Variants of a nanobody against a seed storage 2S albumin superfamily protein

The target is a bifunctional inhibitor/lipid-transfer protein/seed storage 2S albumin superfamily protein from Brassicaceae, and the binder is a nanobody. The site poses a mixed chemical problem. Its helices offer a greasy surface broken by a basic residue, while the neighbouring loop is rich in acids. A binder must therefore bury hydrophobic side chains and also answer charges of both signs within a small area. All structures and all changes in binding described here are computed by a prediction model, not measured.

The sequence of the target, which may be one domain of the protein, is: MKEQIFCQFLVVMMLLSSSQIQGERCNDSGIEVLRGCPDSIDKELPTPPRPSQGCCTLVRIIGMECVCEVINKEIEAAIDMQKLVNVAAACGRPLAPGSQCGSYLVPGGMIRH

The sequence of the starting nanobody is: QVQLVESGGGLVQAGGSLRLSCAASGRTFSTYTMAWFRQAPGKEREFVAAVRQSGNTYYADSVKGRFTISRDNAKNTVFLQMNSLKPEDTAVYYCAATDPFLPVRRISSYAYWGQGTQVTVSS

Predicted structure:
């Protein structure tokens, strides 16, 4: 009885969360990191500034999985993916060496091995 | 939504100056990259200049050193100071806005556009 009601309540709460607040796990939240960190990841700035406190707060709360999920060809044309990797590390959420974010391969993995 | 209204266009002699203004409204101005594009008769619309919320600026090579883009966040306004004007600067000038993670120089990045203001530089 109690366990049956608890399981049904958890399932309903999960469904409500999916349908009401977030349609998907990340719900395109990675866009907010891109919007909050613009100068630190800009392809055209020769000397990128360190990520701001606001940028790092977004990186920490949202996470790099959600950021990489929104990366597409248009965004890769606008931002410097190595700068994005550097921002992730500076904000305490490093991308794993040898992993991919969009089409970008994160350095520091062994190329052969 | 952002609404964009240009002003300051007109007729000027070669070597002269004009200052264009673009009033932005309808939401937070500070989150957008703001830009100027221009279209001469019979030509495609081309990038002129852009400015980020931080004040960082971008210029087409053809205007570098002659044109200056700036923004006043308190007045929600973007400016284009045009000096040493040439007849080839004759065009309709458009104000535009986009998200900062989209390509600054590419026309397809910009979702919001003004109606344009005519600049005519006579010989």
């Amino acid at each position: 009885m109690k366990e049956q009601i608890f399981c049904q309540f958890l399932v309903v709460m999960m469904l409500l969360s999916s349908s009401q607040i977030q349609g998907e796990r990340c719900n395109d939240s990675g866009i907010e990191v891109l919007r909050g960190c613009p100068d630190s990841i800009d392809k055209e700035l020769p000397t990128p500034p360190r990520p701001s406190q606001g940028c790092c707060t977004l990186v920490r709360i949202i996470g790099m999985e959600c950021v990489c999920e929104v990366i597409n060809k248009e965004i890769e044309a606008a931002i410097d993916m190595q700068k994005l990797v550097n921002v992730a590390a500076a904000c305490g959420r490093p991308l794993a060496p040898g992993s991919q974010c969009g089409s970008y391969l994160v350095p520091g993995g062994m190329i052969r091995h | 939504q952002v609404q964009l209204v240009e002003s300051g266009g007109g007729l000027v002699q070669a070597g002269g100056s004009l200052r264009l203004s673009c009033a932005a409204s309808g939401r937070t101005f500070s989150t957008y990259t703001m830009a100027w594009f221009r279209q001469a008769p019979g030509k495609e619309r081309e990038f002129v200049a852009a400015v980020r919320q931080s004040g960082n600026t971008y210029y087409a090579d053809s205007v570098k050193g002659r044109f200056t883009i700036s923004r006043d966040n308190a007045k929600n306004t973007v400016f284009l100071q045009m000096n040493s004007l040439k007849p080839e600067d004759t065009a309709v000038y458009y104000c535009a806005a986009t998200d900062p993670f989209l390509p600054v120089r590419r026309i397809s990045s910009y979702a919001y556009w003004g109606q344009g203001t005519q600049v005519t530089v006579s010989s």

Residues are numbered sequentially along each chain. On the target, I31, L34, I75, A77 and A78 supply the greasy helical surface, with R35 among them and E74 beside them. P38 and D39 lead into the loop that holds D42, E44 and L45. In the starting design, CDR2 of the binder faces the acidic side: R52 forms salt bridges with D39 and D42, S54 and N56 hydrogen-bond to D39, and Y58 hydrogen-bonds to D42. CDR3 covers the helices: D99 pairs with R35, P100, F101, L102 and P103 pack against the surface, and R105 pairs with E44.

1. The first variant carries the mutation L102I in CDR3. In the starting design, the binder's L102 packs against the target's E74. Variant L102I on the binder; predicted affinity decreased relative to the starting design, which remains the current lead. The model gives no reliable placement for I102, so its contacts cannot be read. Leucine and isoleucine match in size and polarity, so the likely difference is one of side-chain shape, though the contacts do not show how it matters.

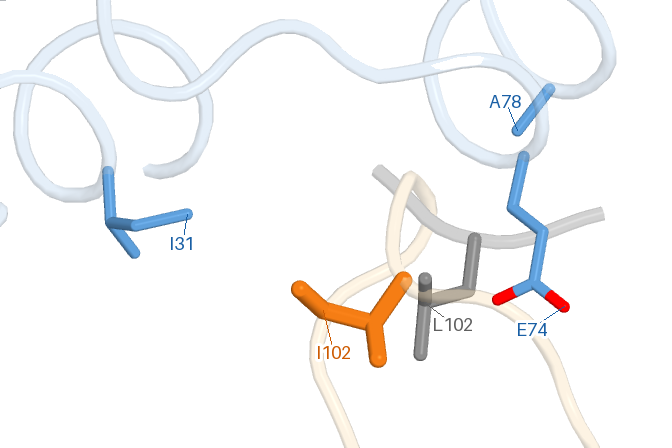
Close-up of L102I near the target's I31, E74 and A78, with the old side chain in gray, the new one in orange and the target's residues in blue. Each close-up shows one of several predicted models, with close polar atoms joined by dashes; the text goes by what most predictions agree on, which may be fewer bonds.

2. The next variant combines D99S/S108Y, both in CDR3. The binder's D99 forms a salt bridge with the target's R35, while S108 has no steady contact with the target. The D99S/S108Y variant is built from the current lead. Toward the target, it is predicted to be the weaker binder, and the lead is unchanged. Neither new side chain is placed with confidence. Serine has no charge to offer R35, which may contribute, but the two mutations are not separated here.

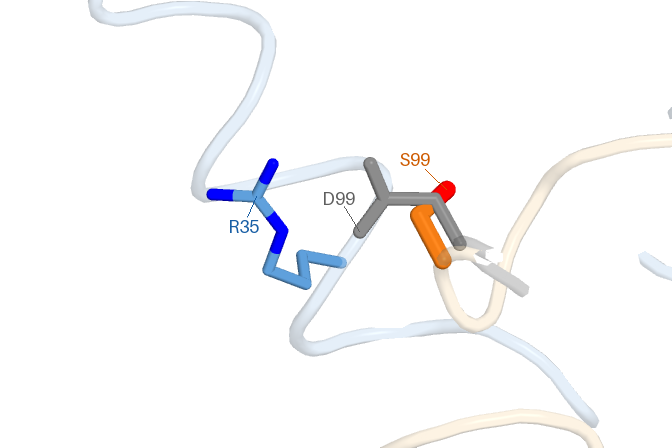
Close-up of D99S laid onto the earlier design's pose, with the target's R35.

3. This variant carries Q53S in CDR2. In the current lead, Q53 makes no steady contact with the target. Q53S yields a binder that, compared to the current lead, is predicted to grip the target less firmly, so Q53 is retained. The position of S53 is uncertain in the model. Serine is smaller than glutamine and also polar, but with no contact recorded for Q53, the interface does not explain the result.

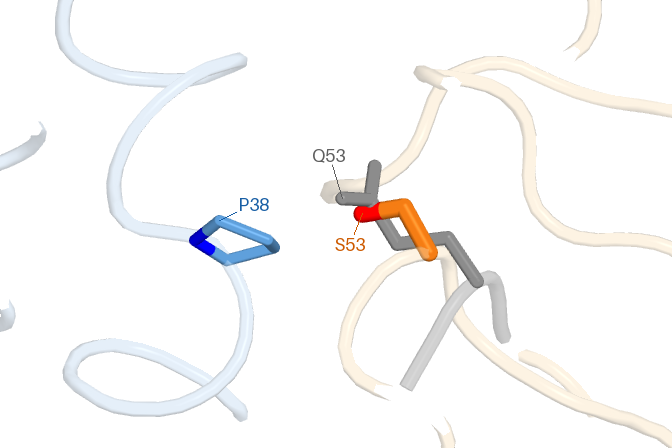
Close-up of Q53S near the target's P38.

4. The mutation here is D99I, again at the CDR3 residue whose salt bridge reaches the target's R35. With D99I introduced, the predicted affinity of the binder for the target falls, and D99 stays in the current lead. No dependable contacts emerge for I99. A plausible reason is that isoleucine, though it could suit the greasy residues nearby, cannot balance the positive charge of R35.

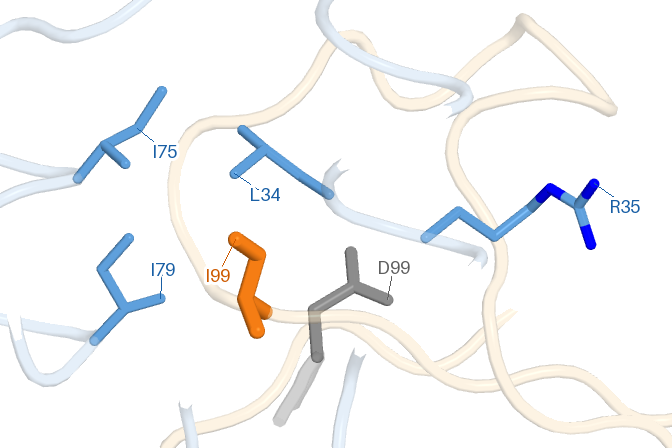
Close-up of D99I with the target's L34, R35, I75 and I79.

5. The same binder position now receives threonine, D99T, in place of the acid that pairs with the target's R35. Variant D99T on the binder; predicted affinity decreased relative to the current lead, which keeps D99. The model does not settle T99 into a trustworthy pose. Threonine is polar but neutral, and the result is consistent with R35 needing a negative charge rather than polarity alone.

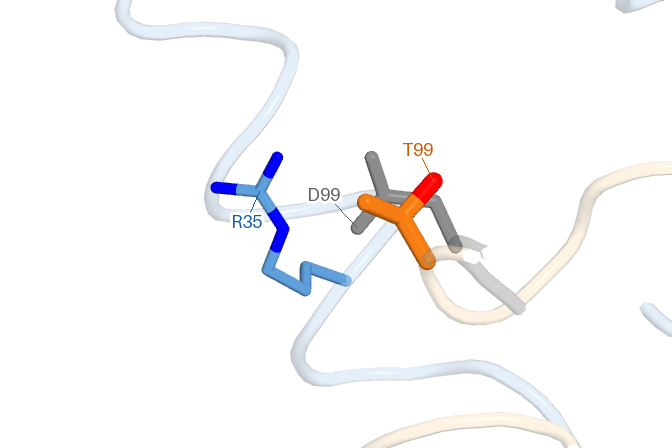
Close-up of D99T laid onto the earlier design's pose, with the target's R35.

6. Two loops change together in R52H/L102E. In CDR2, R52 forms salt bridges with the target's D39 and D42; in CDR3, L102 packs against E74. The R52H/L102E variant is built from the current lead. Toward the target, it is predicted to be the weaker binder, and neither mutation is kept. Contacts for H52 and E102 remain unresolved. Glutamate at position 102 would bring a negative charge towards the like charge of E74, which may count against the pair, but the share of each mutation is unknown.

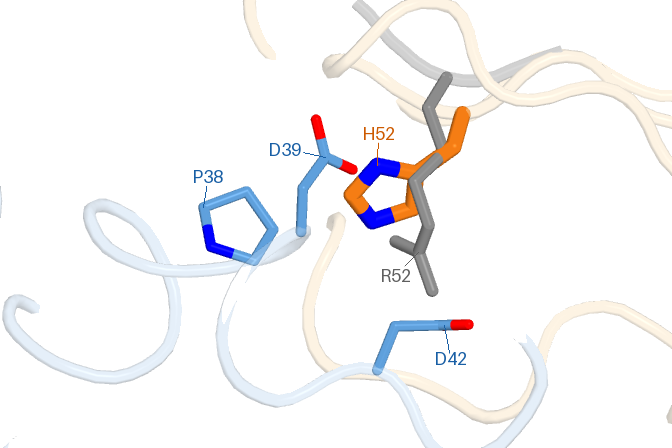
Close-up of R52H laid onto the earlier design's pose, with the target's P38, D39 and D42.

7. The variant N56F/F101P also spans both loops. N56 in CDR2 hydrogen-bonds to the target's D39 and packs on L45, while F101 in CDR3 is buried against I31, L34, R35 and I75. N56F/F101P yields a binder that, compared to the current lead, is predicted to grip the target less firmly, and the lead stands. The model offers no firm contacts for F56 or P101. Proline is smaller than phenylalanine and lacks its aromatic ring, so poorer cover of the greasy patch is one possible cause; the pairing leaves it unproven.

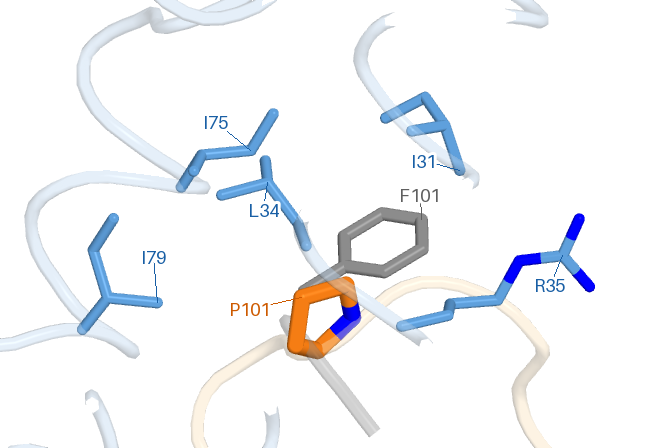
Close-up of F101P with the target's I31, L34, R35, I75 and I79.

8. S109A alters a CDR3 residue that has no steady contact with the target in the current lead. With S109A introduced, the predicted affinity of the binder for the target falls, so S109 remains. A109 has no clearly defined pose either. The mutation removes a small polar group, but the contacts give no reason why that should matter to the target.

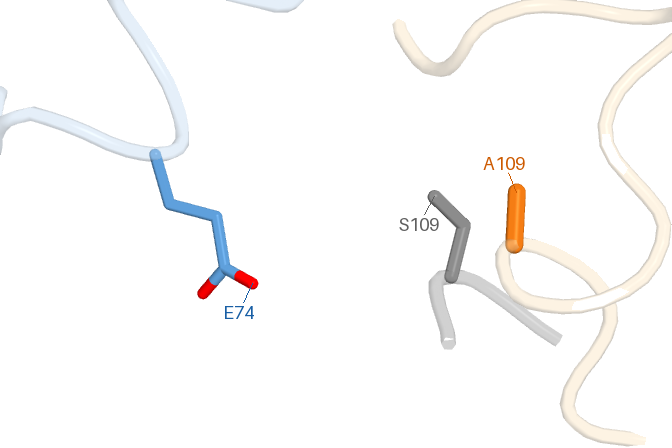
Close-up of S109A near the target's E74.

9. F101L replaces the CDR3 phenylalanine that packs on the target's I31, L34, R35 and I75. Variant F101L on the binder; predicted affinity decreased relative to the current lead, which keeps F101. The placement of L101 is too uncertain to list its contacts. Leucine is still hydrophobic, so the likely loss is the aromatic ring and the surface it covers.

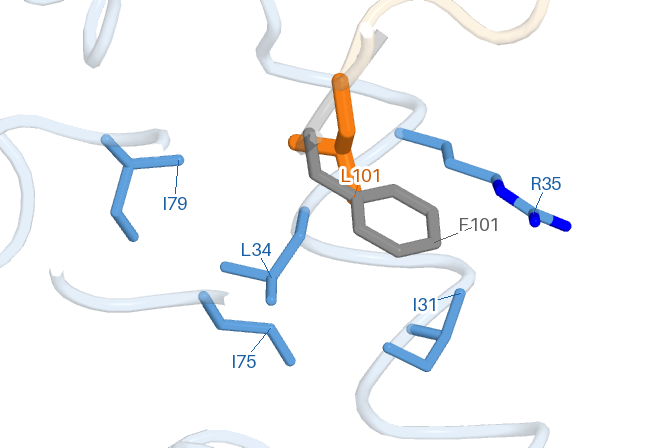
Close-up of F101L with the target's I31, L34, R35, I75 and I79.

10. Y58R changes a CDR2 tyrosine that hydrogen-bonds to the target's D42 and packs on E44. The Y58R variant is built from the current lead. Toward the target, it is predicted to be the weaker binder, and Y58 is retained. R58 cannot be placed with confidence. Its positive charge might seem well matched to two acids, so the result hints that the aromatic ring matters more at this position.

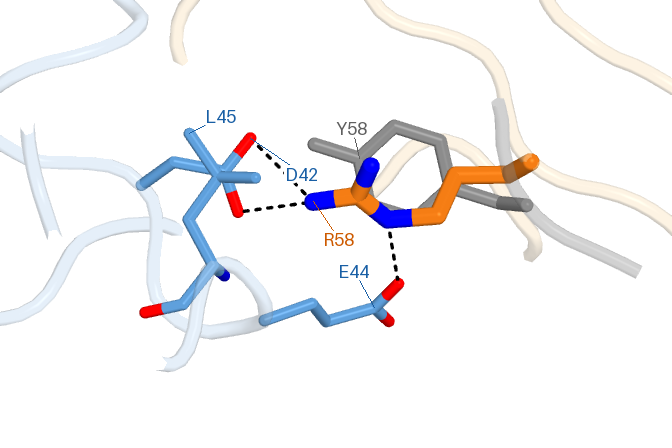
Close-up of Y58R with the target's D42, E44 and L45.

11. At the same CDR2 position, Y58W exchanges one aromatic residue for a larger one; Y58 hydrogen-bonds to the target's D42 and packs on E44. Y58W yields a binder that, compared to the current lead, is predicted to grip the target more firmly, and it becomes the new lead. W58 now hydrogen-bonds to E44, and the binder's R52 additionally packs on P38. The larger aromatic side chain probably suits this edge of the site, while still offering a polar group to the acids.

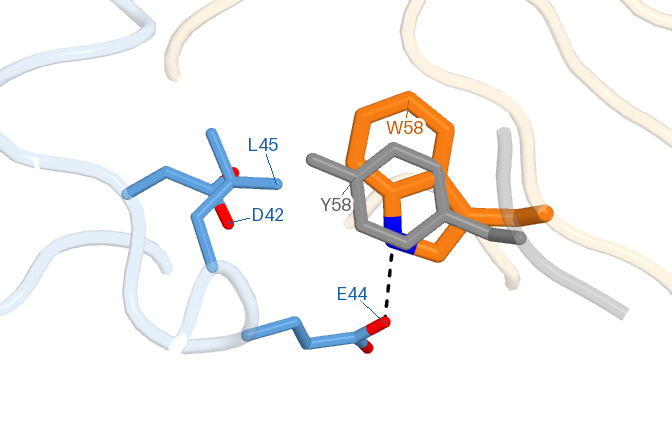
Close-up of Y58W with the target's D42, E44 and L45.

12. N56R is made on the lead that carries W58. There, the binder's N56 hydrogen-bonds to the target's D39. With N56R introduced, the predicted affinity of the binder for the target rises, and R56 joins W58 in the current lead. R56 forms a salt bridge with D39 and packs on L45, although the hydrogen bond from W58 to E44 is lost. The likely gain is a positive charge facing an acid, on a side chain long enough to cover L45 as well.

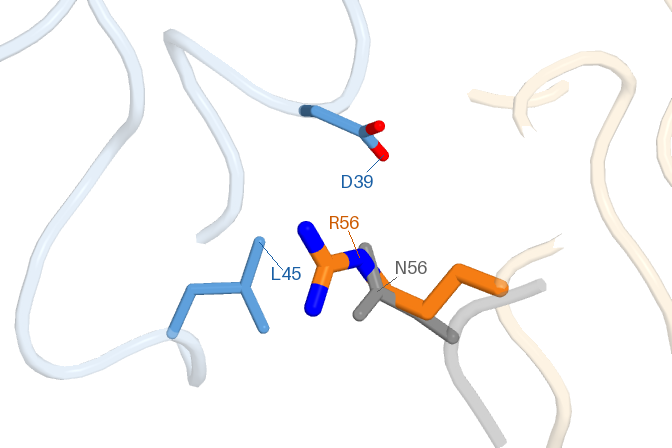
Close-up of N56R with the target's D39 and L45.

13. R52S removes the CDR2 arginine that forms salt bridges with the target's D39 and D42 and packs on P38. Variant R52S on the binder; predicted affinity greatly decreased relative to the current lead, which keeps R52. S52 makes no steady contact with the target. R56 gains a salt bridge with D42, but this evidently does not compensate. The small, neutral serine can replace neither the charge nor the bulk of arginine.

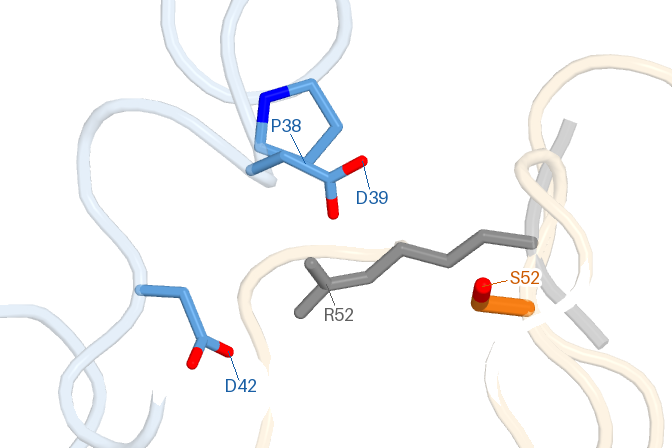
Close-up of R52S with the target's P38, D39 and D42.

14. D99E/P100K changes neighbouring CDR3 residues: D99 forms a salt bridge with the target's R35, and P100 packs on R35 and P38. The D99E/P100K variant is built from the current lead. Toward the target, it is predicted to be much the weaker binder, and neither mutation is carried forward. No reliable pose is found for E99 or K100. Glutamate preserves the negative charge, whereas lysine brings a positive charge close to R35; repulsion there is a possible cause, not an isolated one.

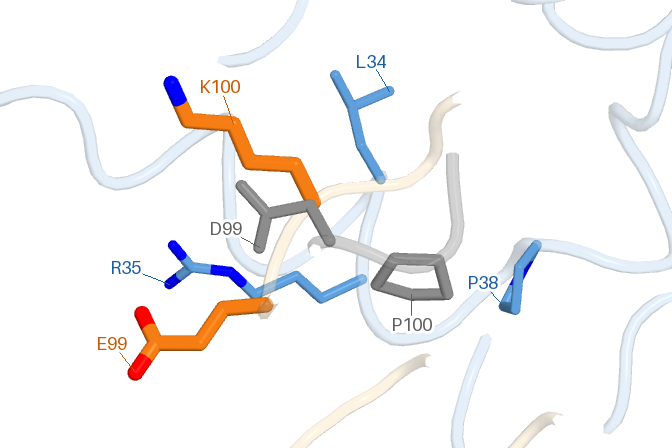
Close-up of P100K and D99E laid onto the earlier design's pose, with the target's L34, R35 and P38.

15. P100Q/F101W alters the packing residues of CDR3. P100 packs on the target's R35 and P38, and F101 on I31, L34 and R35. P100Q/F101W yields a binder that, compared to the current lead, is predicted to grip the target far less firmly, so both original residues stay. The new side chains have no well-defined contacts. Tryptophan is aromatic but larger than phenylalanine and may not fit the same space, while glutamine is more polar than proline; the two effects cannot be told apart.

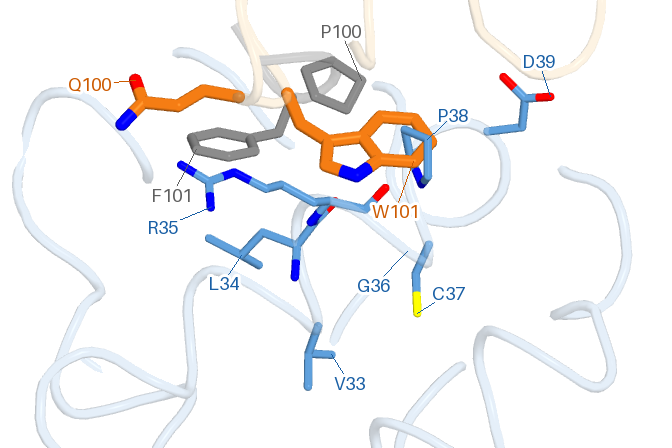
Close-up of F101W and P100Q laid onto the earlier design's pose, with the target's V33, L34, R35, G36, C37, P38 and D39.

16. W58Y restores tyrosine in CDR2 on the lead that carries R56. Here W58 has only a slight contact with the target's D42. With W58Y introduced, the predicted affinity of the binder for the target falls steeply, and W58 is kept. Y58 has no dependable pose. The slight recorded contact does not account for so large a drop, though the direction agrees with a preference for the larger aromatic ring.

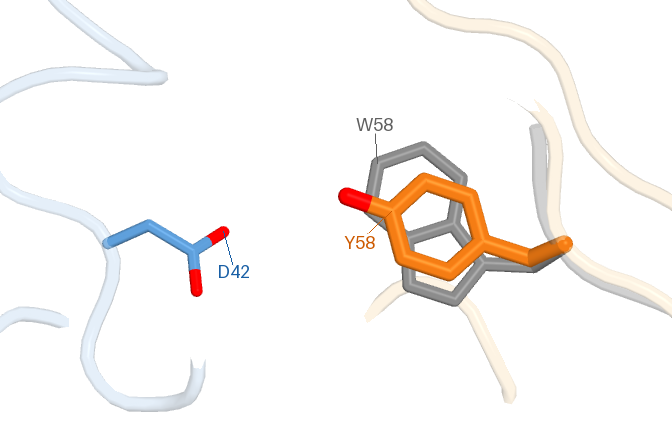
Close-up of W58Y laid onto the earlier design's pose, with the target's D42.

17. R56I/D99E changes one residue in each loop. R56 in CDR2 forms a salt bridge with the target's D39 and packs on L45; D99 in CDR3 forms a salt bridge with R35. Variant R56I/D99E on the binder; predicted affinity increased relative to the current lead, so both mutations are adopted alongside W58. I56 packs on D39 and L45, and E99 keeps the salt bridge with R35. Elsewhere, W58 hydrogen-bonds to E44, L102 packs on E74 and P103 packs on A77. Isoleucine probably suits the greasy L45, and glutamate preserves the charge that R35 needs, but the gain belongs to the pair.

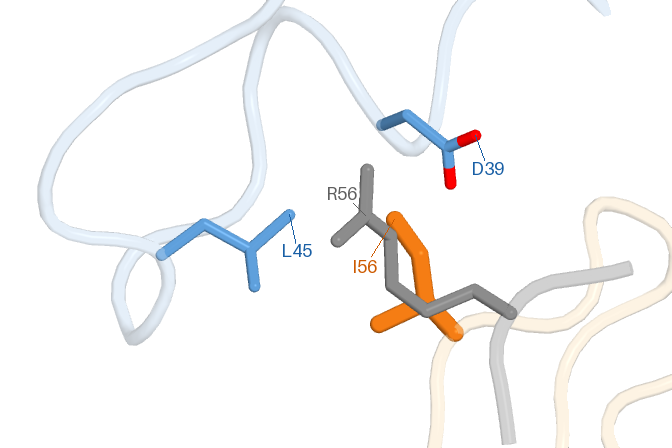
Close-up of R56I with the target's D39 and L45.

18. W58Y/E99L is made on the lead that carries I56, W58 and E99. W58 hydrogen-bonds to the target's E44, and E99 forms a salt bridge with R35. The W58Y/E99L variant is built from the current lead. Toward the target, it is predicted to be much the weaker binder, and neither mutation is kept. Both new residues lack a confident placement. Leucine cannot supply the negative charge that faces R35, which probably contributes, but the contributions of the two mutations remain unseparated.

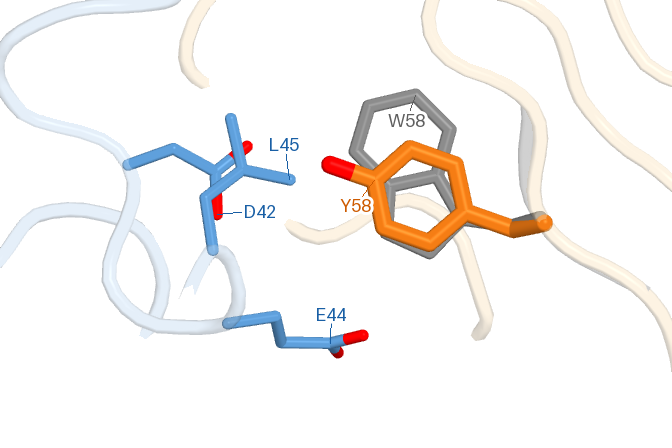
Close-up of W58Y laid onto the earlier design's pose, with the target's D42, E44 and L45.

The overall best design is the lead from variant 17, which differs from the starting nanobody by N56I, Y58W and D99E. It is predicted to bind far better than the start, and the model is confident of its interface.

The sequence of the final design is: QVQLVESGGGLVQAGGSLRLSCAASGRTFSTYTMAWFRQAPGKEREFVAAVRQSGITWYADSVKGRFTISRDNAKNTVFLQMNSLKPEDTAVYYCAATEPFLPVRRISSYAYWGQGTQVTVSS

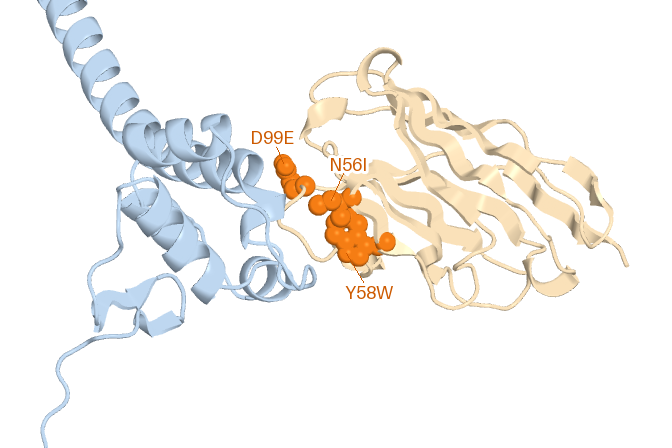
The whole final complex, with the target in pale blue, the binder in pale orange and the side chains that differ from the start as orange spheres.

What this target wants from a binder, as far as the predictions show, is charge placed opposite charge around a well-packed hydrophobic centre. In CDR2, they favor a long, positively charged side chain at position 52, where arginine reaches D39, D42 and P38; serine there is heavily disfavored. Position 58 favors tryptophan over tyrosine, and arginine fares worse than tyrosine. Position 56 is more tolerant: arginine improves on asparagine, and isoleucine is accepted in the best design, though only tested together with D99E. A side chain that covers L45 seems useful there.

In CDR3, position 99 favors an acid to pair with R35. Serine, threonine, isoleucine and leucine all accompany losses, two of them in combined variants, and glutamate succeeds in one pair but not beside P100K. Position 101 favors phenylalanine, since leucine alone is weaker and proline and tryptophan appear only in weaker pairs. Leucine is favored at 102 over isoleucine, and proline at 100 is best left in place, although its replacements are never tested alone. S54, P103 and R105 also contact the target in the final design, but no variant tests them. Finally, Q53 and S109 show that a residue without a steady contact is not necessarily free to change.